# Tuning a Minibinder for a Mixed Polar and Hydrophobic Site

How does a small protein hold on to a surface where charged side chains crowd around oily ones? Nonpolar groups benefit from being covered, while polar groups need new partners to replace the water they lose. That is the problem at this site on a pyridoxamine 5'-phosphate oxidase N-terminal domain-containing protein.

Target sequence: MAPNIATNTAVSRDELLDFVRPRHRAILLTRRTDGSPQASPLTCGVDDSGRIVVSTYPERAKTRNAKRDERVSLVVLSDEWNGPWVQIDGTAEVIDSPDSVEPLVEYFRNISGEHPDWDEYREAMVKQGKSIIRVTPVRWGPVATGGFPARLAAE

Starting minibinder, 84 residues: DYDEDNRAYLIRALENALDMIERYPEYFGGIDVEAIRAMLRKLEARPPDAIDYASFFVSGLYAEMRKQMGEKLFNKVYITYFLN

Predicted structure:
């Protein structure tokens, strides 16, 4: 049985989006008022323009922080603990209800495909007052895999 | 503030569960709706340990709703009601 080998792979924007699009587990890092990081695990998607999208509520810490300071980071994870991951640094835009409804439809479609009843989904998004945090990537990568350092595996 | 953020999340989770139950009543006849409402009242009253009690309650509620609706359909629509 060969050990997992730690890797780092630089990726273009298109390669980044190909990596992120099928992955929906992420950690969002926002900045508190004192500049310290606040980390939030969440489910992410990608819109048609290549922005990383998160649904949220207006009162949540991640939302209030992103409204105040648009500089955010995302760590997009694989489902496997030792699977590849990427950090994305970007700028956040918060879209509140009801303007969030169509971005939320796109978010659902990206993660889960067609909703059985889009009228129900839209109505629920308005009733819940859901917001979107939408992140434009500025810099990213490498795509990294945890594992055995390559120098040790050459033994 | 972690406690207030967690409380807000748990309140939303319980409210959304009630909405999902109301929307899909044919699947959730075995769910104790009054227990959900009681937990909401407990969170709003802010007694000690309310967050811990509600966290366990929500976890069990999700598991039971998944069981009653079936995993495939539940996973497809739960992001309407429980995600983030």
């Amino acid at each position: 049985m060969a050990p997992n080998i730690a890797t780092n792979t630089a990726v273009s924007r298109d390669e980044l989006l190909d990596f992120v699009r099928p992955r929906h587990r992420a950690i969002l890092l926002t900045r508190r008022t004192d500049g310290s990081p606040q980390a939030s695990p969440l489910t992410c998607g990608v819109d048609d323009s290549g922005r990383i999208v998160v649904s949220t509520y207006p009162e949540r810490a991640k939302t209030r922080n992103a409204k105040r300071d648009e500089r955010v980071s995302l760590v997009v994870l694989s489902d496997e603990w030792n699977g590849p991951w990427v950090q994305i640094d970007g700028t956040a835009e918060v879209i509140d209800s009801p303007d969030s409804v169509e971005p939320l439809v796109e978010y659902f479609r990206n993660i889960s495909g067609e909703h059985p009843d889009w009228d129900e989904y839209r109505e629920a998004m308005v009733k819940q007052g859901k917001s979107i945090i939408r992140v434009t990537p500025v810099r990213w990568g490498p795509v990294a895999t945890g594992g055995f350092p390559a120098r040790l595996a050459a033994e | 503030d972690y406690d207030e953020d967690n409380r807000a999340y748990l309140i939303r989770a319980l409210e959304n569960a009630l909405d999902m139950i109301e929307r899909y009543p044919e699947y959730f006849g075995g769910i104790d709706v009054e227990a959900i409402r009681a937990m909401l009242r407990k969170l709003e009253a802010r007694p000690p340990d309310a967050i811990d009690y509600a966290s366990f309650f929500v976890s069990g509620l999700y598991a039971e709703m998944r069981k009653q609706m079936g995993e495939k359909l539940f996973n497809k629509v739960y992001i309407t009601y429980f995600l983030n």

All structures and binding effects here are model predictions, and experiments might disagree. Each variant is built from, and compared with, the best design so far, called the working design. Mutations always refer to the binder.

## I79M

What happens when isoleucine in helix 4 becomes methionine?

Result: Predicted affinity is higher, and I79M enters the working design. Isoleucine rests against target F108, whereas methionine also reaches Y107 and I111. The longer, flexible chain probably fits this hydrophobic patch better, outweighing some lost contacts at binder L83 and N84.

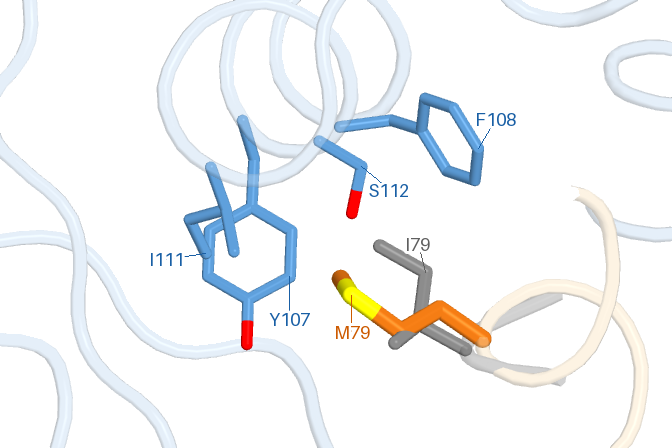
I79M near target Y107, F108, I111 and S112, with the old side chain gray, the new one orange and target residues blue. In every panel, a dashed line is a polar contact in that particular model; a bond that most other predictions lack is treated as absent in the text.

## T80I+L83P

How does isoleucine in helix 4 fare alongside proline in the tail?

Result: Predicted affinity is far lower. Binder I80 still touches target H115, but loses threonine's hydrogen bond to it and the packing against Y121. Binder P83 only grazes target Y57, where leucine had packed. Either mutation could be responsible.

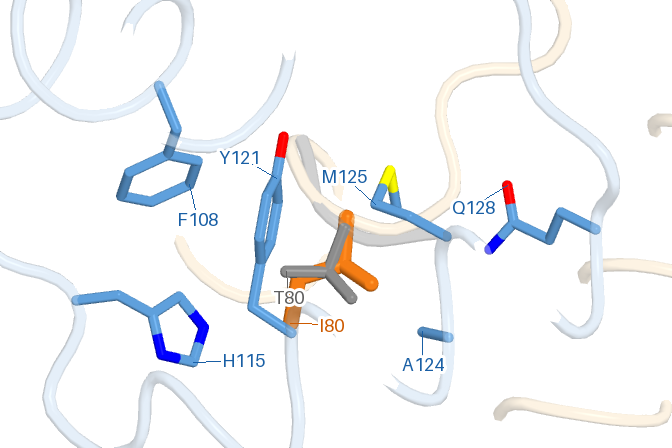
T80I among target H115, Y121 and Q128.

## D5E+R12H

What if helix 1 takes a longer acid and a histidine?

Result: The pair gives much lower predicted affinity, with no reliable binding pose. In the working design, binder D5 forms a salt bridge with target R60, and binder R12 with target E59. Both pairings may depend on reach, and histidine is also mostly neutral, but the effects cannot be separated.

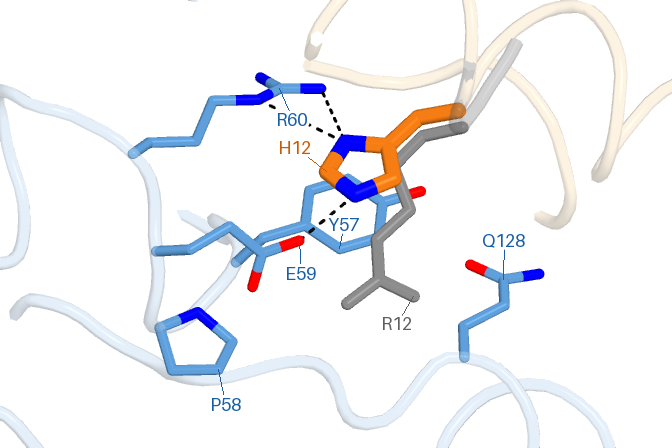
R12H beside target Y57, E59, R60 and Q128.

## R12D

Can aspartate stand in for this arginine?

Result: Predicted affinity drops sharply, and the binder's placement becomes uncertain. Arginine lies against target Y57, pairs with E59 and hydrogen-bonds to the Q128 backbone. Short, negative aspartate probably misses those contacts and repels E59.

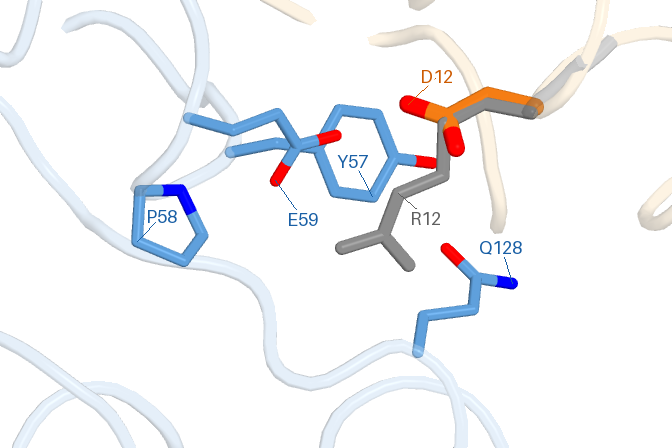
R12D overlaid on the earlier pose, with target Y57, E59 and Q128.

## N16V

Does valine suit position 16 in helix 1?

Result: The variant has far lower predicted affinity and no dependable pose. Binder N16 hydrogen-bonds to target Y57 and sits against Q128. Valine's side chain cannot form hydrogen bonds, which may explain part of the loss.

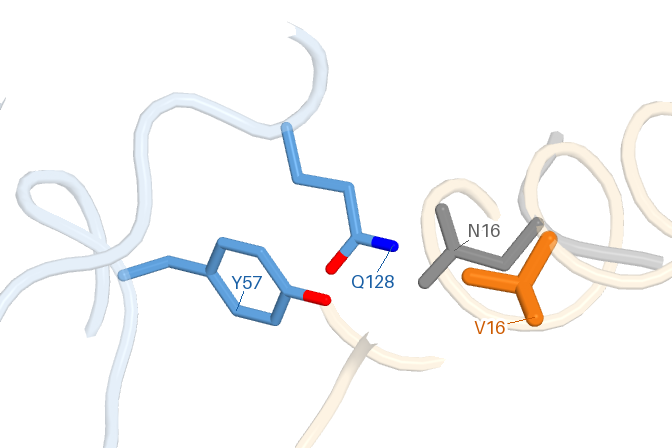
N16V superimposed on the earlier pose, near target Y57 and Q128.

## D5V+R23P

What do valine and proline do at opposite ends of helix 1?

Result: Predicted affinity is much lower, and no clear binding arrangement emerges. The mutations remove the charges that pair binder D5 with target R60, and binder R23 with target D117 and E120. Proline may also distort the helix.

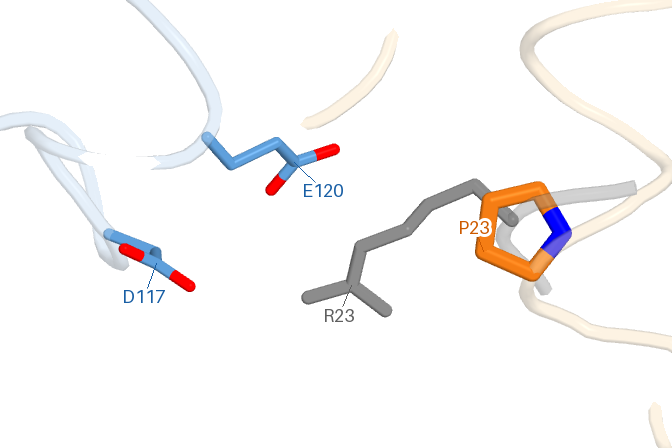
R23P placed on the earlier pose, beside target D117 and E120.

## N16L+M79F

How about leucine in helix 1 with phenylalanine in helix 4?

Result: Together they lower predicted affinity greatly, leaving the pose unresolved. Leucine cannot keep asparagine's hydrogen bond to target Y57, and a rigid ring may fit the Y107, F108 and I111 patch less easily than methionine. The individual cost of each is unknown.

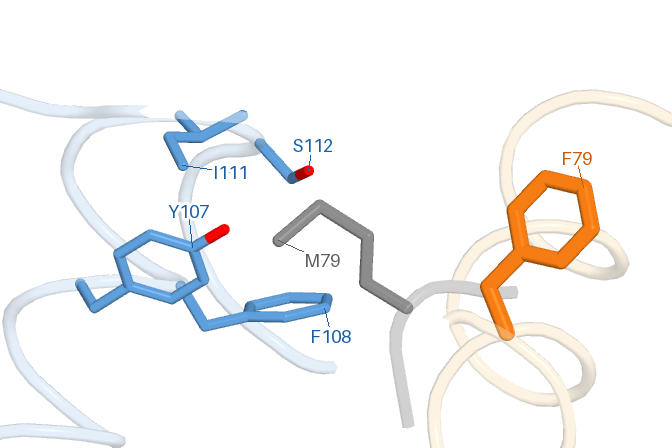
M79F with target Y107, F108, I111 and S112.

## N16D

What if asparagine 16 becomes its acidic counterpart?

Result: Predicted affinity is far lower, with no trustworthy pose. Aspartate has nearly the same shape, but adds a charge and lacks the amide's hydrogen-bond donor. Taken with N16V, this suggests that the amide itself matters beside target Y57 and Q128.

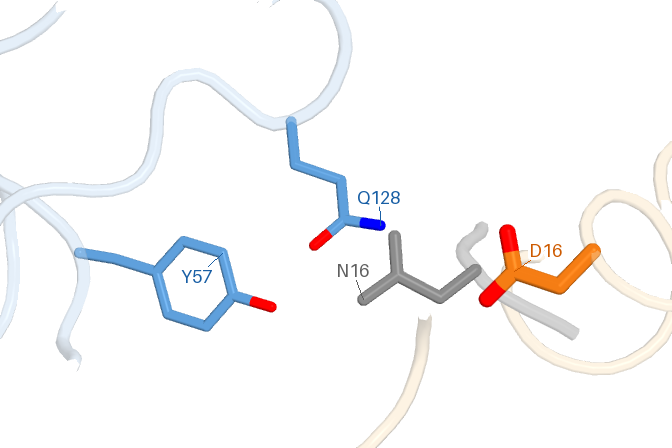
N16D next to target Y57 and Q128.

## A8L+Y24H

What comes of leucine in helix 1 and histidine in the following loop?

Result: Predicted affinity rises, and both mutations are carried forward. Binder L8 packs against target E59, which alanine only brushed, while binder H24 preserves tyrosine's hydrogen bond and packing with target E120. Binder R23 shifts its salt bridging from target D117 and E120 to E123, and binder L83 regains target T43 and K130. The added packing may help, though neither mutation is tested alone.

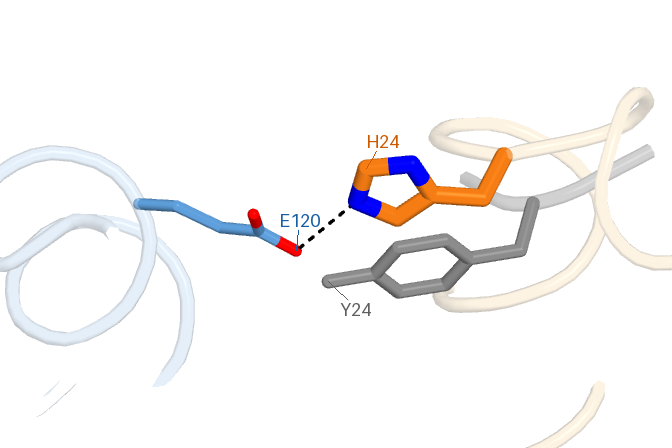
Y24H beside target E120.

## R12E

Does glutamate, a longer acid than aspartate, suit position 12?

Result: Predicted affinity falls steeply, and the binder cannot be placed with confidence. Despite its extra reach, glutamate replaces target E59's positive partner with a like charge, probably the same problem as in R12D.

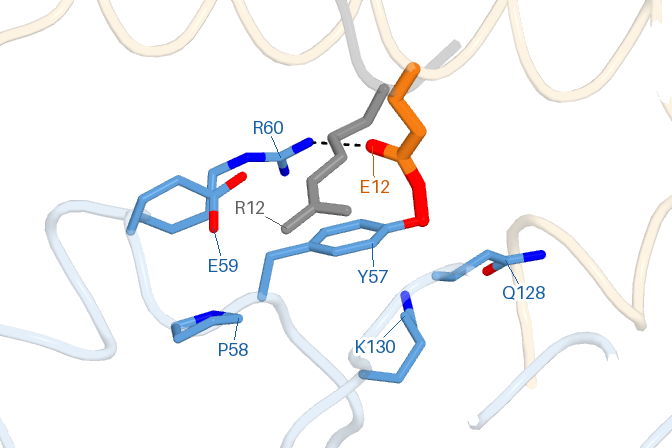
R12E near target Y57, E59 and Q128.

## H24N

Can asparagine take over from the loop histidine?

Result: This swap makes predicted affinity much lower. Histidine both touches and hydrogen-bonds to target E120, while asparagine makes no lasting target contact. Contacts also shift at binder N16 and in the tail. Since tyrosine and histidine both engage E120, a polar ring seems to supply the necessary reach and surface.

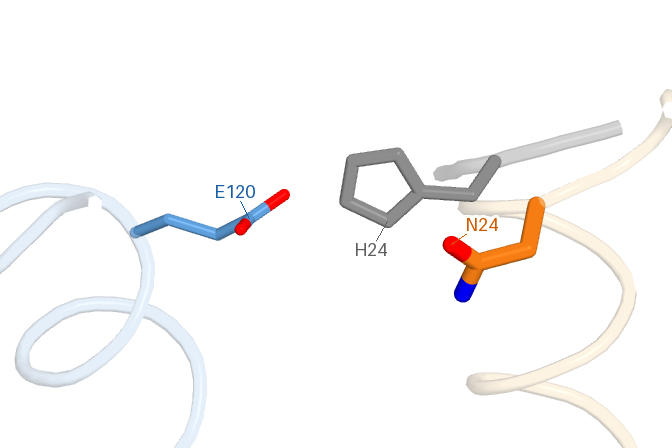
H24N with target E120.

## Y2W+N16I+Y81R

What follows from tryptophan and isoleucine in helix 1, plus arginine in helix 4?

Result: Predicted affinity is far lower, and the pose is uncertain. Binder Y2 has no steady contact to lose, but N16 and Y81 hydrogen-bond to target Y57 and E120, respectively. Losing the amide is a plausible cause, although the other mutations may contribute.

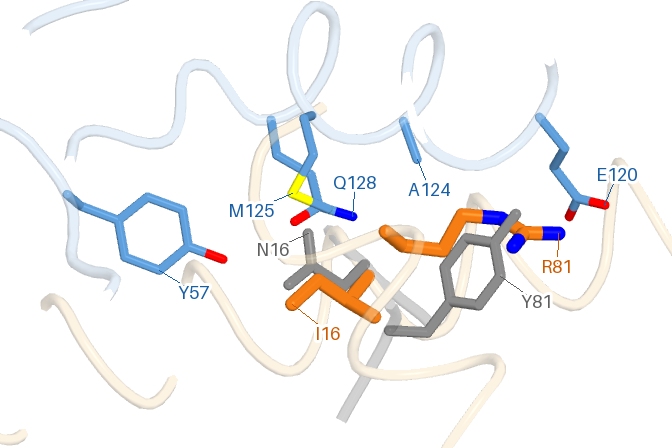
Y81R and N16I overlaid on the earlier pose, with target Y57, E120 and Q128.

## R23E

What does reversing the charge at the end of helix 1 do?

Result: It lowers predicted affinity substantially. Arginine rests on target E120 and pairs with E123, whereas glutamate puts a negative charge close to E120. Binder H24 loses its packing and binder Y81 its hydrogen bond with that same residue. Repulsion probably unsettles the region, and new contacts at binder F82 and L83 do not compensate.

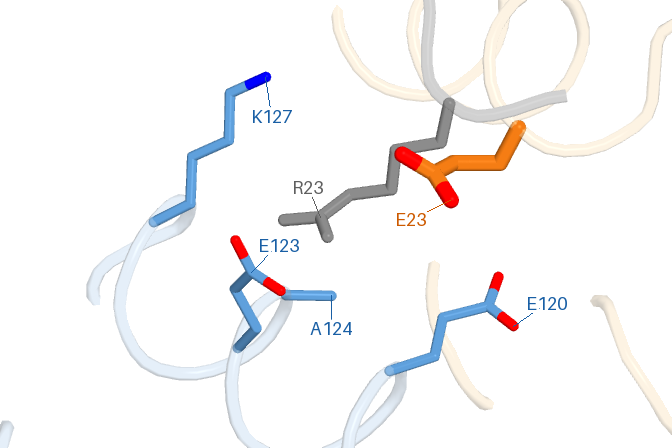
R23E among target E120, E123, A124 and K127.

## R12E+N16D+T80L

How do two acids in helix 1 combine with leucine in helix 4?

Result: The combination has much lower predicted affinity and no reliable pose. Each acid is already costly alone. Leucine also removes the hydroxyl that bonds to target H115, but its share of the loss is unclear.

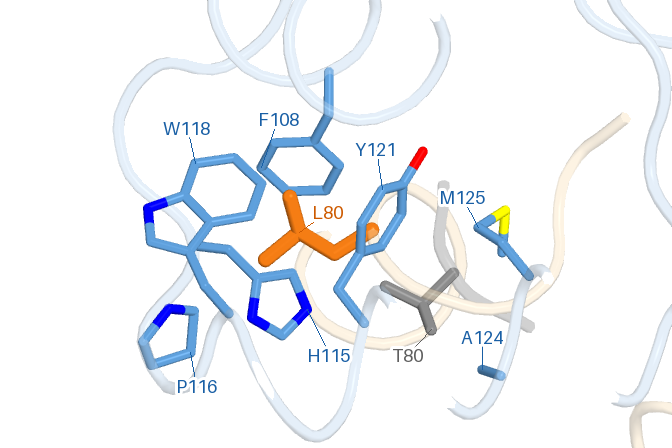
T80L superimposed on the earlier pose, near target F108, H115 and Y121.

## L8E+Y81F+N84D

What if helix 1 and the tail each gain an acid while Y81 becomes phenylalanine?

Result: Predicted affinity is far lower, with no settled placement. Binder E8 would sit beside negative target E59, and binder F81 lacks the hydroxyl that bonds to target E120. N84D alters a side chain that hydrogen-bonds to target Y57 in the working design. Any of these could matter.

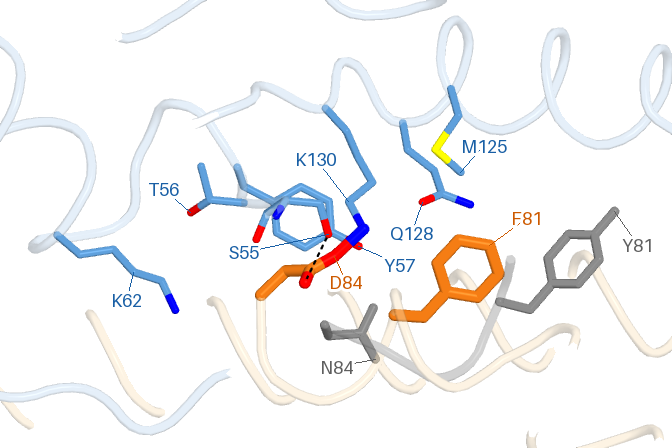
N84D and Y81F with target S55, Y57, K62 and Q128.

## Y81E

Can glutamate replace this helix 4 tyrosine?

Result: A large drop in predicted affinity follows, and the pose is unresolved. Tyrosine's hydroxyl can donate a hydrogen bond to target E120. A charged glutamate cannot, and would probably repel it.

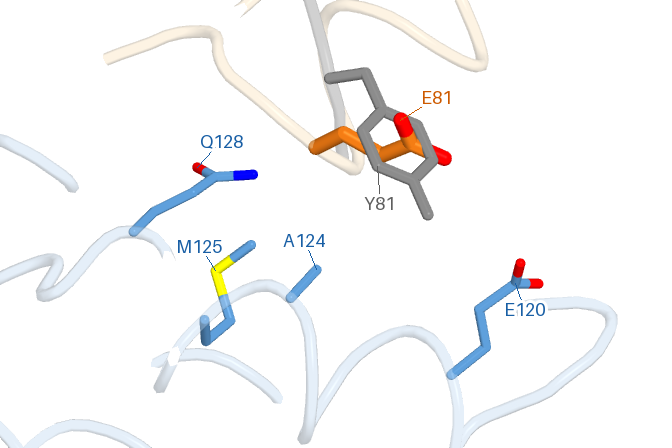
Y81E near target E120, A124, M125 and Q128.

## R12W

How does a large aromatic side chain fare at position 12?

Result: Predicted affinity is much lower, without a dependable pose. Tryptophan could in principle lie against target Y57, but cannot form a salt bridge with E59. Bulk alone seems no substitute for arginine's charge and flexible reach.

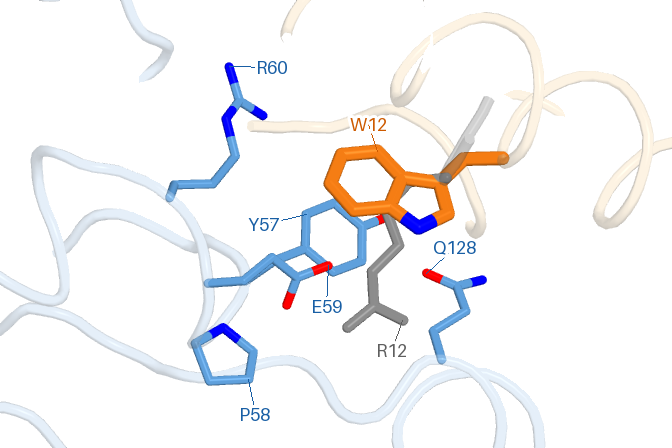
R12W beside target Y57, E59 and Q128.

## Y2D+M20A+L83V

What happens with aspartate and alanine in helix 1, and valine in the tail?

Result: Predicted affinity is higher, and all three join the working design. Unlike tyrosine, binder D2 engages the target, forming a salt bridge with R32. Position 20 has no steady target contact before or after, and binder V83 keeps leucine's packing with target T43 and backbone hydrogen bond to K130.

Elsewhere, binder R23 switches from target E123 back to D117, and binder K76 gains contacts with target F108 and the S112 backbone. The R32 bridge is an appealing explanation, but no variant isolates it.

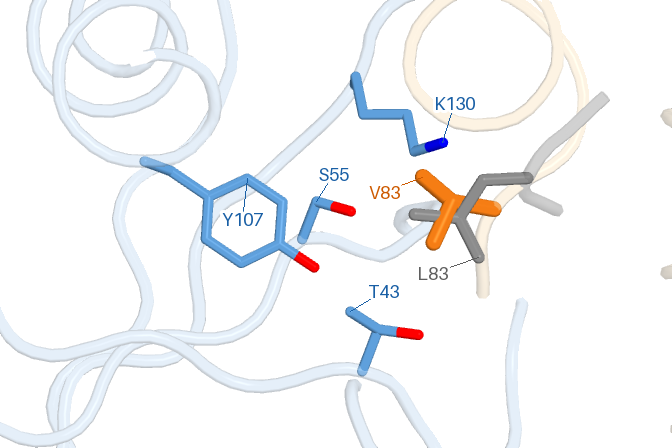
L83V among target T43, S55, Y107 and K130.

## The final design

The best design overall carries Y2D+A8L+M20A+Y24H+I79M+L83V. Its predicted affinity is far higher than the starting design's, and its interface is modelled with confidence.

Final sequence: DDDEDNRLYLIRALENALDAIERHPEYFGGIDVEAIRAMLRKLEARPPDAIDYASFFVSGLYAEMRKQMGEKLFNKVYMTYFVN

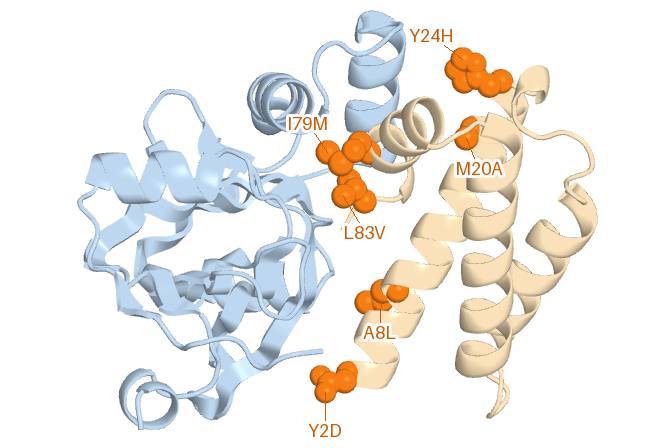
The final complex, with the target pale blue, the binder pale orange and side chains that differ from the start as orange spheres.

## What this target wants from a binder

Along helix 1, the predictions favor closely matched polar chemistry. Single mutations make the clearest case for arginine at 12, facing target E59 and Y57; asparagine at 16, facing target Y57 and Q128; and arginine at 23, beside the acidic patch around target E120. Binder D2, D5 and D19 pair with target R32, R60 and K127, respectively, though their individual value is untested.

In the loop and helix 4, the predictions favor polar rings that reach target E120: histidine or tyrosine at 24, and tyrosine at 81. Flexible, hydrophobic methionine at 79 suits target Y107, F108 and I111. Binder T80 and N84 supply hydrogen bonds, and L8 and V83 add packing, but these positions change only in combinations.

The changes to avoid, by these predictions, are acids at binder positions 12, 16, 23 or 81, hydrophobic replacements for R12 or N16, and shortening residue 24 to asparagine. Added hydrophobic contact appears most useful where it leaves that polar network intact.